User: The target is the S-adenosylmethionine decarboxylase proenzyme from Negativicutes, the precursor of an enzyme in polyamine synthesis.

Its sequence is: MKIIARHLTADLYNCKENKLLDMEMTVASLRRLTEEAGLHILQVDTQVIEKGHFVVLLALKEGHLALHTYTELRYAAGDIFLCDADAEPETLFKGLRSFFKPEKIRTTFLKRGDFGKAKDMKPKIKSRVAPLRRIHNTGAKVIRLLARRNRKKNF

The starting minibinder, 67 residues long, is: DEYDVYLYDEEYNDEYHAQDMTEDEITQWVIRIGDLKDSNGERAKNLKLHYDDDGDIIAAEVVDDDQ

Backbone model:
């Protein structure tokens, strides 16, 4: 019997400064997005760490969400951990795009809770694939990616 | 087989990384990220994966026979 969780980290670069300062609207956006995703908020903690930097923590029945904003860096860093194999944590950070208006989002998805089977330390990423534009025709939608097969490493 | 995955969305300048993913997990992950739809406008259910000579996955394609 295995517990499968979905864990997402997100880095939001070059966000709008006035949005990064707005803790109240950030919390309101997170509540809305979380509830729209069918998740259950148990507690919301907020803290102004210093001028231009606050943190929001959501304790969820399904896991947690954390977000830090760094206004002078125009940056927000977050993570979502959901103990639900069907959860879609990516939807939450896509929703934050409309609020923070970042120029780039970088995410890392991790499969969690697969007890006893985690092996390698870091994946190796081959040279980057050329960027792919979305194709809007009706016959095909081709998305370029690079998925490199994992290799076992001996210690 | 498991894969470490990198996807770049040029439209939004977004980078997506994933670790230790099976083909089925990659398929569902790409569908979620792109909010990909079939010809009926419903969430896509599967993708055709394209491989290079080394067995790496280099593309994913929405397949749709109802056009």
């Amino acid at each position: 019997m295995k517990i499968i969780a979905r864990h997402l980290t997100a880095d939001l670069y070059n966000c709008k400064e006035n949005k990064l300062l707005d803790m109240e609207m950030t919390v309101a956006s997170l509540r809305r997005l979380t509830e729209e995703a069918g998740l259950h908020i148990l507690q919301v903690d907020t803290q102004v760490i210093e001028k231009g930097h606050f943190v929001v923590l959501l304790a969820l029945k399904e896991g947690h969400l954390a977000l830090h904003t760094y206004t002078e860096l125009r940056y927000a860093a977050g993570d979502i951990f959901l103990c639900d194999a069907d959860a879609e944590p990516e939807t939450l950070f896509k929703g934050l795009r409309s609020f923070f208006k970042p120029e780039k989002i970088r995410t890392t998805f991790l499969k969690r809770g697969d007890f006893g089977k985690a092996k390698d330390m870091k994946p190796k990423i081959k040279s980057r694939v050329a960027p792919l534009r979305r194709i809007h025709n009706t016959g095909a939608k081709v998305i370029r990616l690079l998925a490199r097969r994992n290799r076992k490493k001996n210690f | 087989d498991e894969y470490d995955v990198y996807l770049y969305d040029e439209e939004y300048n977004d980078e997506y990384h994933a670790q230790d993913m099976t083909e089925d997990e990659i398929t569902q992950w790409v569908i979620r990220i792109g909010d990909l739809k079939d010809s009926n406008g419903e969430r896509a259910k599967n993708l055709k994966l394209h491989y290079d000579d080394d067995g790496d996955i280099i593309a994913a394609e929405v397949v749709d026979d109802d056009q």

Where does it sit?

Advisor: Mainly along two target strands. Binder strand 2 pairs with the target's Ile105 to Phe109, while binder strands 1 and 4 flank the target stretch around Leu145 to Arg148. Binder helix 1 reaches the target's Phe109, Glu90 and Lys94. All structures and binding outcomes here are computed predictions, with no experimental measurement behind them.

User: With that as the baseline, what do the binder edits Ala18→Val/Glu25→Leu do?

Advisor: Ala18 in strand 2 rests against target Phe109, and Glu25 in helix 1 forms a salt bridge with target Lys111. The design is disfavored by the calculation and has no reliable placement. Crowding by valine or loss of the charge pair could be responsible.

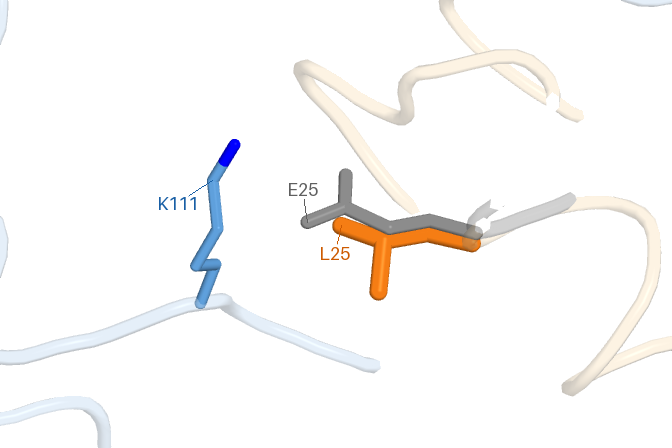
Glu25→Leu overlaid on the baseline pose near target Lys111, with the old side chain gray, the new one orange and the target blue. Dashes in these pictures mark polar contacts in a single prediction; the text goes by what most predictions agree on, which may be fewer bonds.

User: What about Asp4→Ala/Ile57→Leu?

Advisor: Asp4 in strand 1 makes a backbone hydrogen bond with target Arg148. Ile57 in strand 4 touches target Leu145 and Ala147, pairing with the latter's backbone. The edits are predicted to be harmless, but bring no gain and are not kept. Those contacts survive, though binder Asp56 loses its bond to target Arg149. Leucine probably supplies much the same hydrophobic surface.

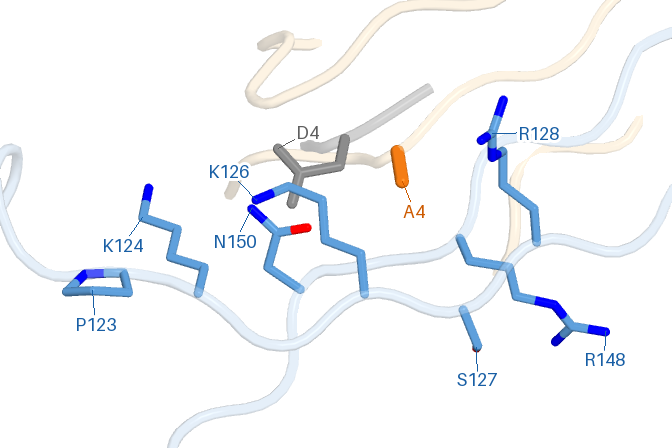
Asp4→Ala with target Arg148 and Asn150.

User: And Leu7→Met/Asp20→Tyr?

Advisor: Leu7 in strand 1 lies against target Ile143 and Leu145, while Asp20 in strand 2 hydrogen-bonds to target Lys111 and Asn150. This design is predicted to bind more weakly. Its position is too uncertain for contacts to explain why, and the baseline stands.

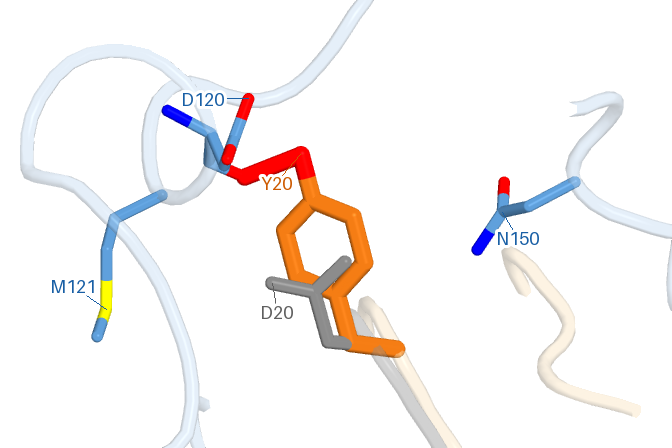
Asp20→Tyr with target Asp120, Met121 and Asn150.

User: How does Asn13→Trp/Leu36→Asp fare?

Advisor: Asn13 in strand 2 touches target Lys104, and the loop residue Leu36 touches target Ile143. The pair is predicted to be harmful, with no dependable pose. Tryptophan may be too bulky, or aspartate may suit a hydrophobic neighbor poorly.

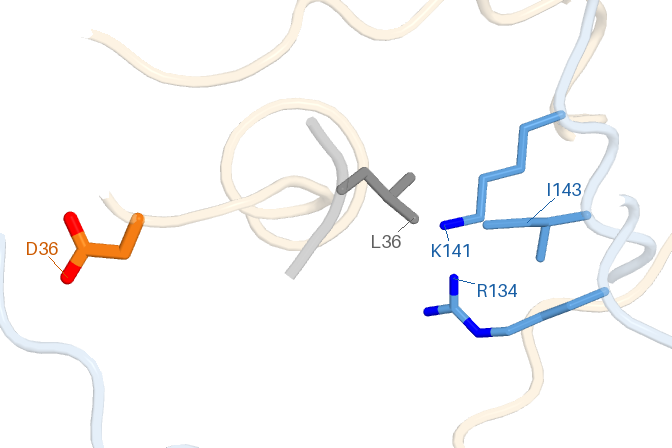
Leu36→Asp overlaid on the baseline pose, with target Arg134, Lys141 and Ile143.

User: What happens with Asp14→Ser/His17→Thr?

Advisor: Both sit in strand 2. Asp14 forms a salt bridge with target Arg97 and touches and hydrogen-bonds to target Ile105. His17 lies against target Arg106 and Thr108 while pairing with that strand's backbone. The design is predicted to bind more tightly and becomes the baseline.

Ser14 keeps only the packing, while Thr17 keeps the pairing and hydrogen-bonds to target Thr108. Binder Asn13 gains a backbone bond to target Ile105, and binder Tyr16 meets target Phe93, though some other polar contacts go. Threonine's preference for strands may help, but neither edit is tested alone.

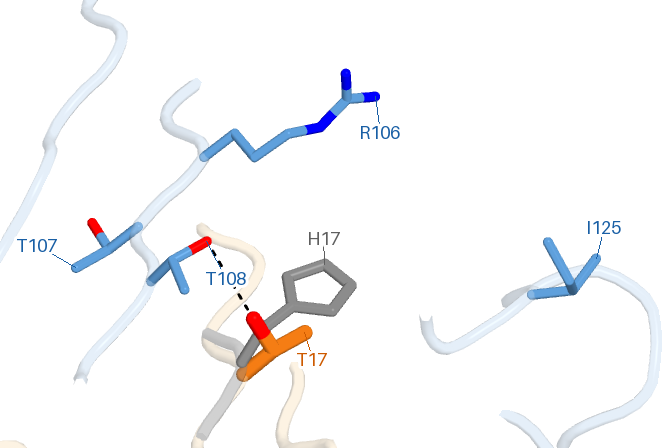
His17→Thr with target Arg106, Thr107 and Thr108.

User: What about Asp4→Val/Glu25→Tyr?

Advisor: Asp4 now bonds to target Asn150 as well as Arg148, and Glu25 still pairs with target Lys111. The design is strongly disfavored by the calculation and cannot be placed reliably. Both designs that replace Glu25 lose ground, suggesting that its charge matters, though each carries another edit.

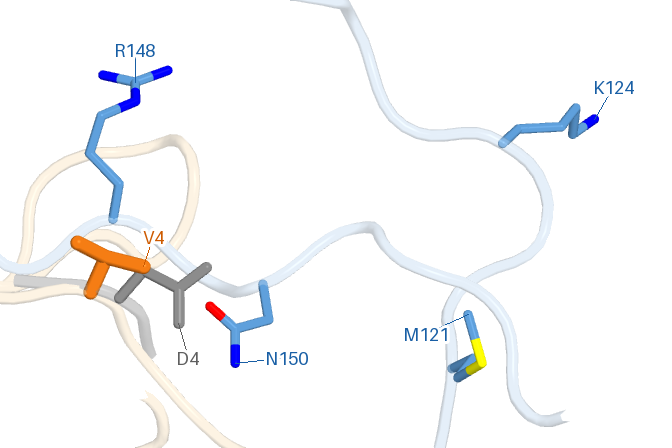
Asp4→Val with target Lys124, Arg148 and Asn150.

User: And Glu2→Asn/Glu10→Gln?

Advisor: Both are in loops. Glu2 forms salt bridges with target Lys111, Lys117 and Lys119, but also lies near target Asp114. Glu10 touches target Arg133 and Arg134. Predicted binding is about unchanged, so the baseline stays. Asn2 retains just a backbone bond to target Asn150, and Gln10 still touches target Arg134. Relief of repulsion may offset the lost salt bridges.

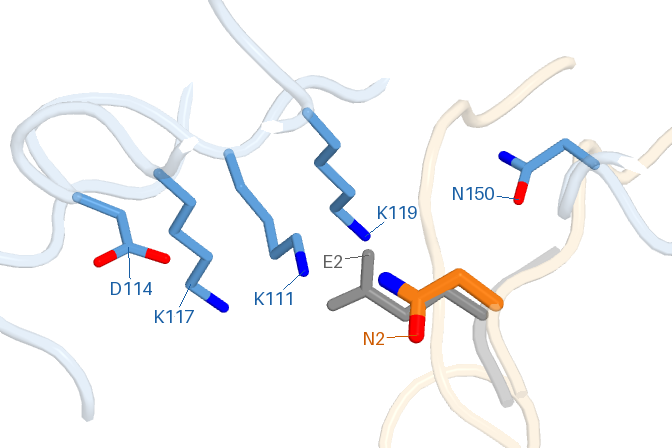
Glu2→Asn with target Lys111, Asp114, Lys117 and Lys119.

User: What does Leu7→Met/Lys48→Asn do?

Advisor: Leu7 here touches target Leu132 and Leu145, while Lys48 in strand 3 has no lasting target contact. The pair is favored by the calculation, and both edits join the baseline. Met7 touches target Leu145 and Asn48 finds no steady partner, so the contacts don't explain the gain. Methionine's presence here does cast suspicion on Asp20→Tyr in the earlier pairing.

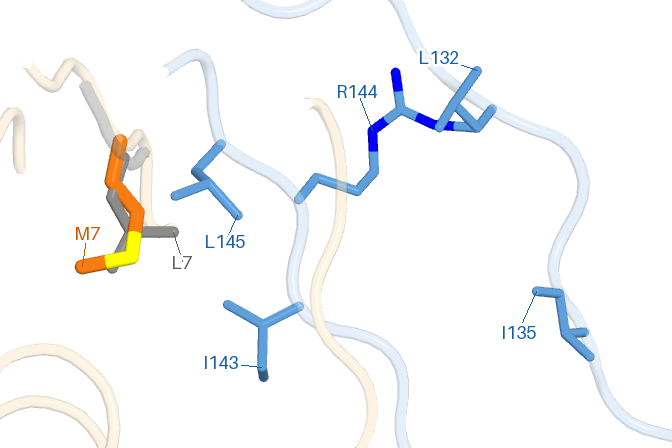
Leu7→Met with target Leu132, Ile143 and Leu145.

User: How about Tyr6→Glu/Asp20→Gly?

Advisor: Tyr6 in strand 1 lies against target Ser127 and Val129 and pairs with target Leu146. Asp20 now has a salt bridge to target Lys119 besides its hydrogen bonds. The design is predicted to bind far more weakly. Both positions keep only their backbone bonds, so lost side-chain contacts, or glycine loosening the strand, could account for it.

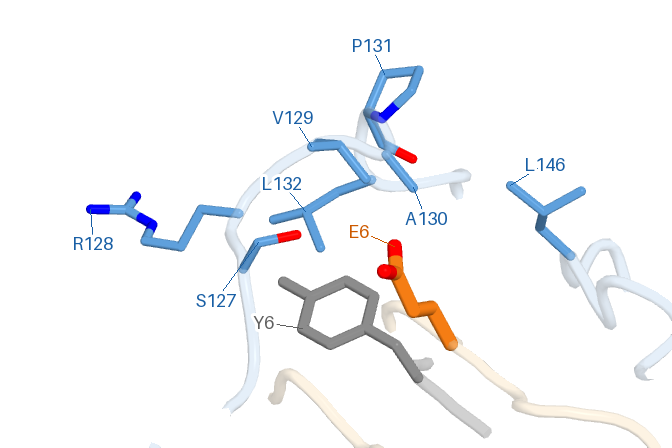
Tyr6→Glu with target Ser127, Val129 and Leu146.

User: And Tyr16→Trp/Ala59→Ile?

Advisor: Tyr16 in strand 2 contacts target Phe93 and Thr107, and Ala59 in strand 4 grazes target Val142, Ile143 and Leu145. The edits are predicted to be neutral and are not kept. Trp16 also reaches target Leu8 and Glu90, but binder Ile33 loses touch with that glutamate, and Ile59 remains peripheral. The larger ring may simply trade contacts.

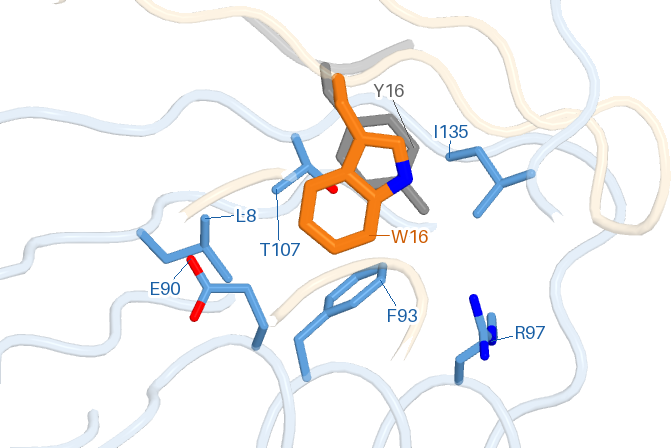
Tyr16→Trp with target Leu8, Glu90, Phe93 and Thr107.

User: What comes of Val5→Phe/Gln19→Trp?

Advisor: Val5 in strand 1 sits against target Ala147, and Gln19 in strand 2 against target Lys124. This design is disfavored by the calculation. Phe5 shifts to target Leu145 and Trp19 to target Leu110, while helix 1 contacts rearrange. The added bulk may disturb the fit.

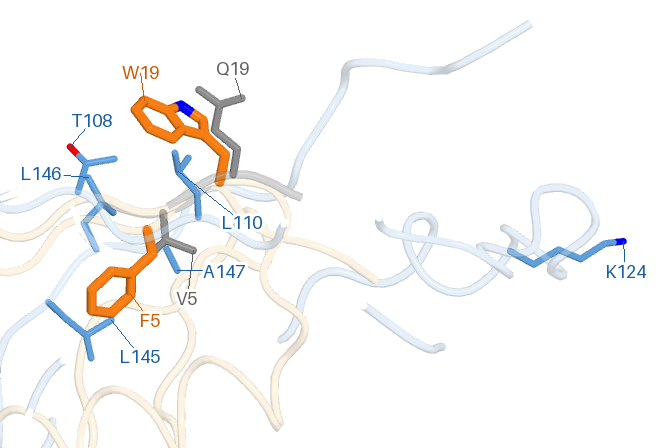
Gln19→Trp/Val5→Phe with target Leu110, Lys124, Leu145 and Ala147.

User: What about Tyr6→Leu/Asn13→Trp?

Advisor: Tyr6 covers target Ser127 and Val129. Asn13 touches target Lys104 and bonds to the backbones of target Glu103 and Ile105. The pair is predicted to be very harmful, and no trustworthy pose emerges. Tryptophan probably cannot reproduce asparagine's compact hydrogen bonding, and losing the tyrosine ring may add to the cost.

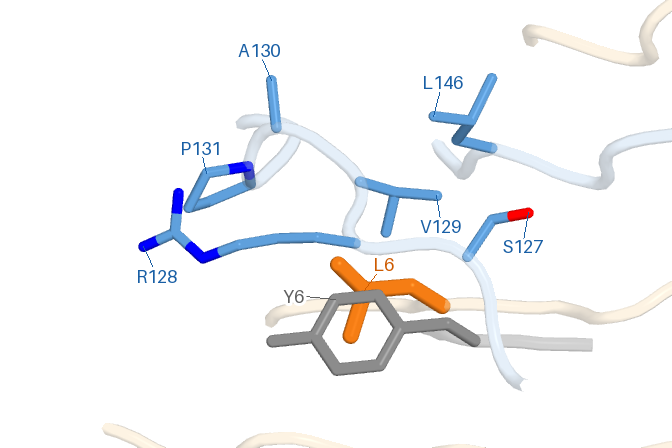
Tyr6→Leu with target Ser127, Val129 and Leu146.

User: And Asp20→Ile/Trp29→Phe?

Advisor: Asp20 engages target Lys111, Lys119 and Asn150, while Trp29 in helix 1 leans on target Phe109. The design is predicted to bind more weakly. Phe29 keeps that contact and adds target Glu90. Ile20 lies against target Lys111 and Met121 but gives up the salt bridge and the bond to target Asn150, which the new packing may not repay.

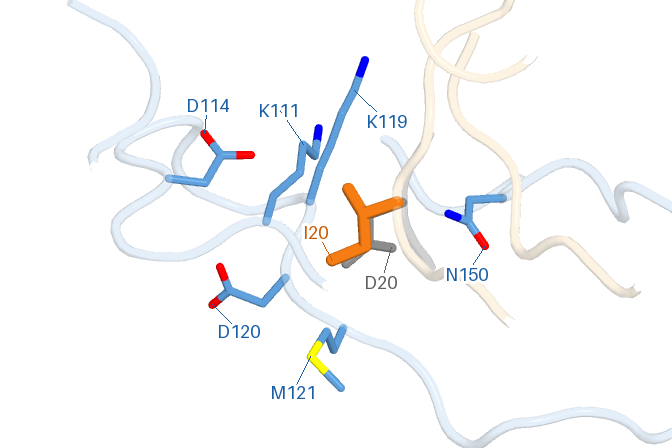
Asp20→Ile with target Lys111, Lys119, Met121 and Asn150.

User: How does Tyr6→Glu/Trp29→Phe do?

Advisor: These rings contact the target at Ser127 and Val129, and at Phe109, respectively. The design is heavily disfavored by the calculation, with its placement unresolved. Each design replacing Tyr6 fares much worse whatever the accompanying edit, which suggests that this ring supports the interface or the binder's own strand.

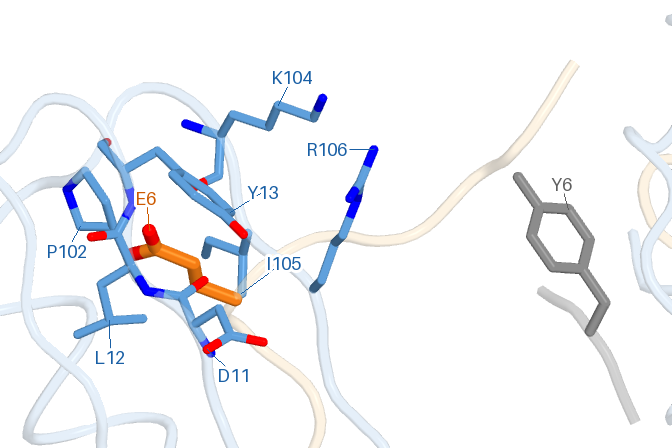
Tyr6→Glu overlaid on the baseline pose, with target Tyr13, Lys104 and Arg106.

User: What about Asn13→Glu/Ile33→Glu?

Advisor: Asn13 holds the target's Glu103 to Ile105, and Ile33 in helix 1 touches target Glu90. Binding is predicted to be much weaker. There is no reliable pose to inspect, but each edit would put a negative charge near a target glutamate, so repulsion is plausible.

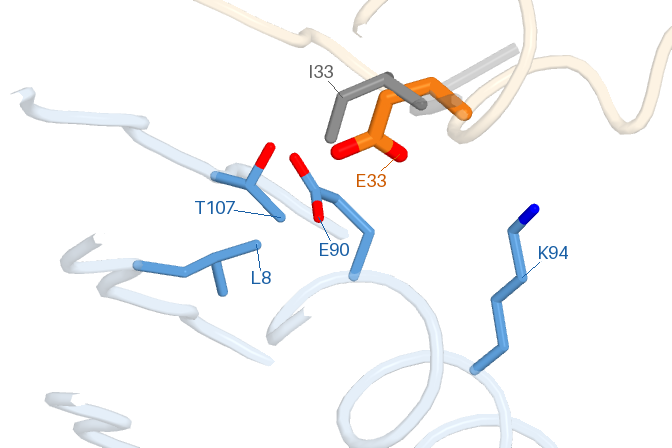
Ile33→Glu with target Leu8, Glu90 and Lys94.

User: And Tyr12→Asp/Glu61→Tyr?

Advisor: Tyr12, in a loop, lies against target Arg97, while Glu61 in strand 4 only brushes target Lys141 and Val142. The edits are predicted to be harmful. Asp12 forms a salt bridge with that arginine, and Tyr61 settles against target Val142. An exposed charge pair may be worth less than the ring contact it replaces.

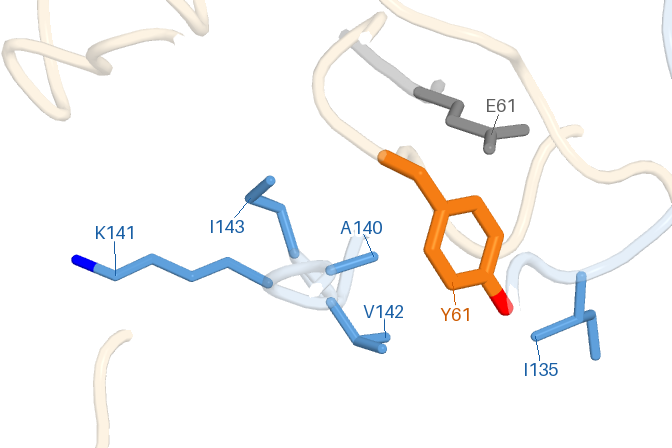
Glu61→Tyr with target Lys141, Val142 and Ile143.

User: What happens with Met7→Arg/Ile58→Val?

Advisor: Both meet target Leu145, Met7 through packing and Ile58 in strand 4 through a backbone bond. The design is predicted to bind far more weakly, and its pose is uncertain. A charge on this hydrophobic patch seems a likelier cause than the modest trim to valine.

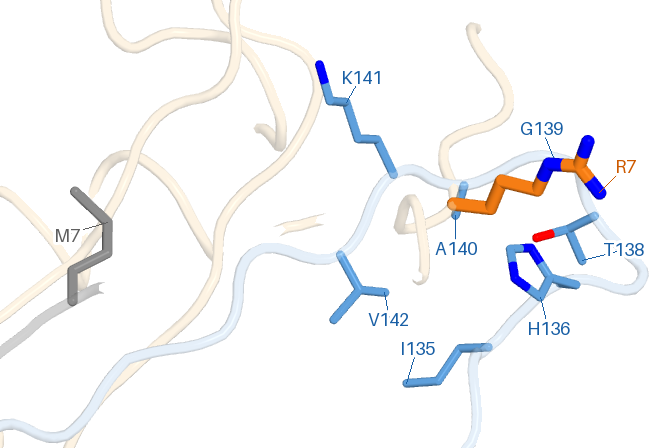
Met7→Arg overlaid on the baseline pose, with target Ile135, Lys141 and Val142.

User: How about Asn13→Met/Met21→Val?

Advisor: Asn13 hydrogen-bonds to target Glu103 and Ile105, and Met21 in strand 2 touches target Phe109. This pair is strongly disfavored by the calculation. Val21 keeps its contact, whereas Met13 loses the hydrogen bonds and only skims the target. That again points to asparagine as an anchor for this end of the strand.

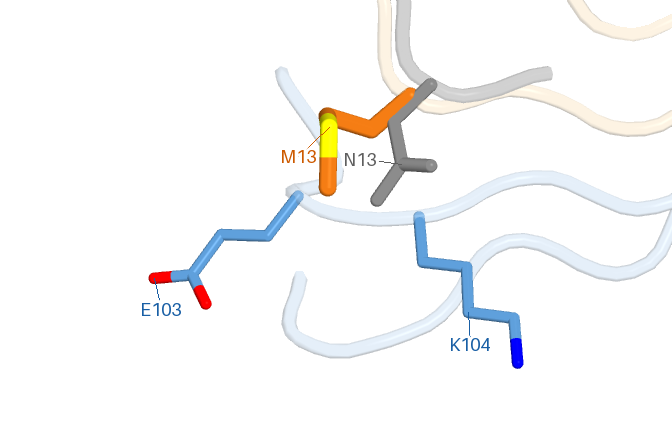
Asn13→Met with target Glu103 and Lys104.

User: And Tyr16→His/His50→Phe?

Advisor: Tyr16 rests on target Phe93 and Thr107, while His50 in strand 3 has no persistent target contact. The design is predicted to bind much more tightly and becomes the baseline. His16 keeps the packing and adds a hydrogen bond to target Thr107. Binder Thr17 gains a bond to that residue's backbone, and binder Asp35 forms a salt bridge with target Lys94. The smaller polar ring may fit better, though Phe50, still off the interface, could contribute by stabilizing the fold.

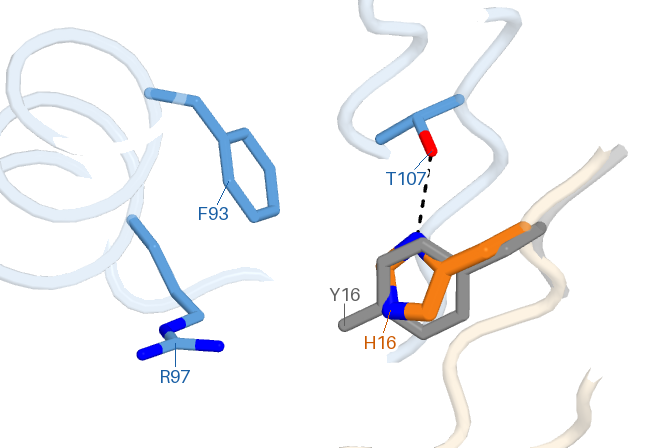
Tyr16→His with target Phe93, Arg97 and Thr107.

User: Which design is best overall?

Advisor: The one carrying Leu7→Met/Asp14→Ser/Tyr16→His/His17→Thr/Lys48→Asn/His50→Phe. It is strongly favored over the start by the calculation, and its interface is predicted with confidence.

Its sequence is: DEYDVYMYDEEYNSEHTAQDMTEDEITQWVIRIGDLKDSNGERAKNLNLFYDDDGDIIAAEVVDDDQ

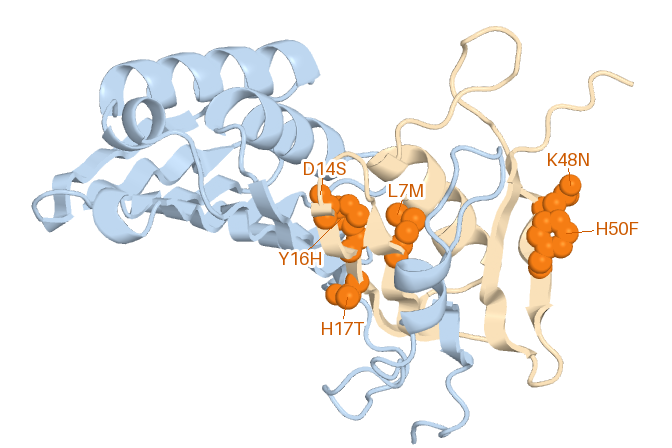
The whole final complex, with the target pale blue, the binder pale orange and side chains that differ from the start as orange spheres.

User: What does this target want from a binder?

Advisor: The predictions favor backbone pairing along both target strands, supported by closely fitting side chains. On binder strand 2, that means compact hydrogen-bonding residues: Asn13 by target Glu103, His16 against target Phe93 and Thr107, and Thr17 by target Thr108. Binder Ala18, Met21 and Trp29 give target Phe109 a hydrophobic surround, and acidic Asp20 and Glu25 are preferred near target Lys111.

Along the other strand, they favor nonpolar binder residues at 5, 7 and 57 against target Leu145 and Ala147. They also favor keeping binder Tyr6 and Tyr12, while positions 2, 10 and 59 appear more tolerant.

Because the edits come in pairs, these individual preferences are inferences. The predictions argue against replacing binder Tyr6, Asn13, Asp20 or Glu25, putting charges at binder positions 7, 33 or 36, and adding large rings merely to gain contact.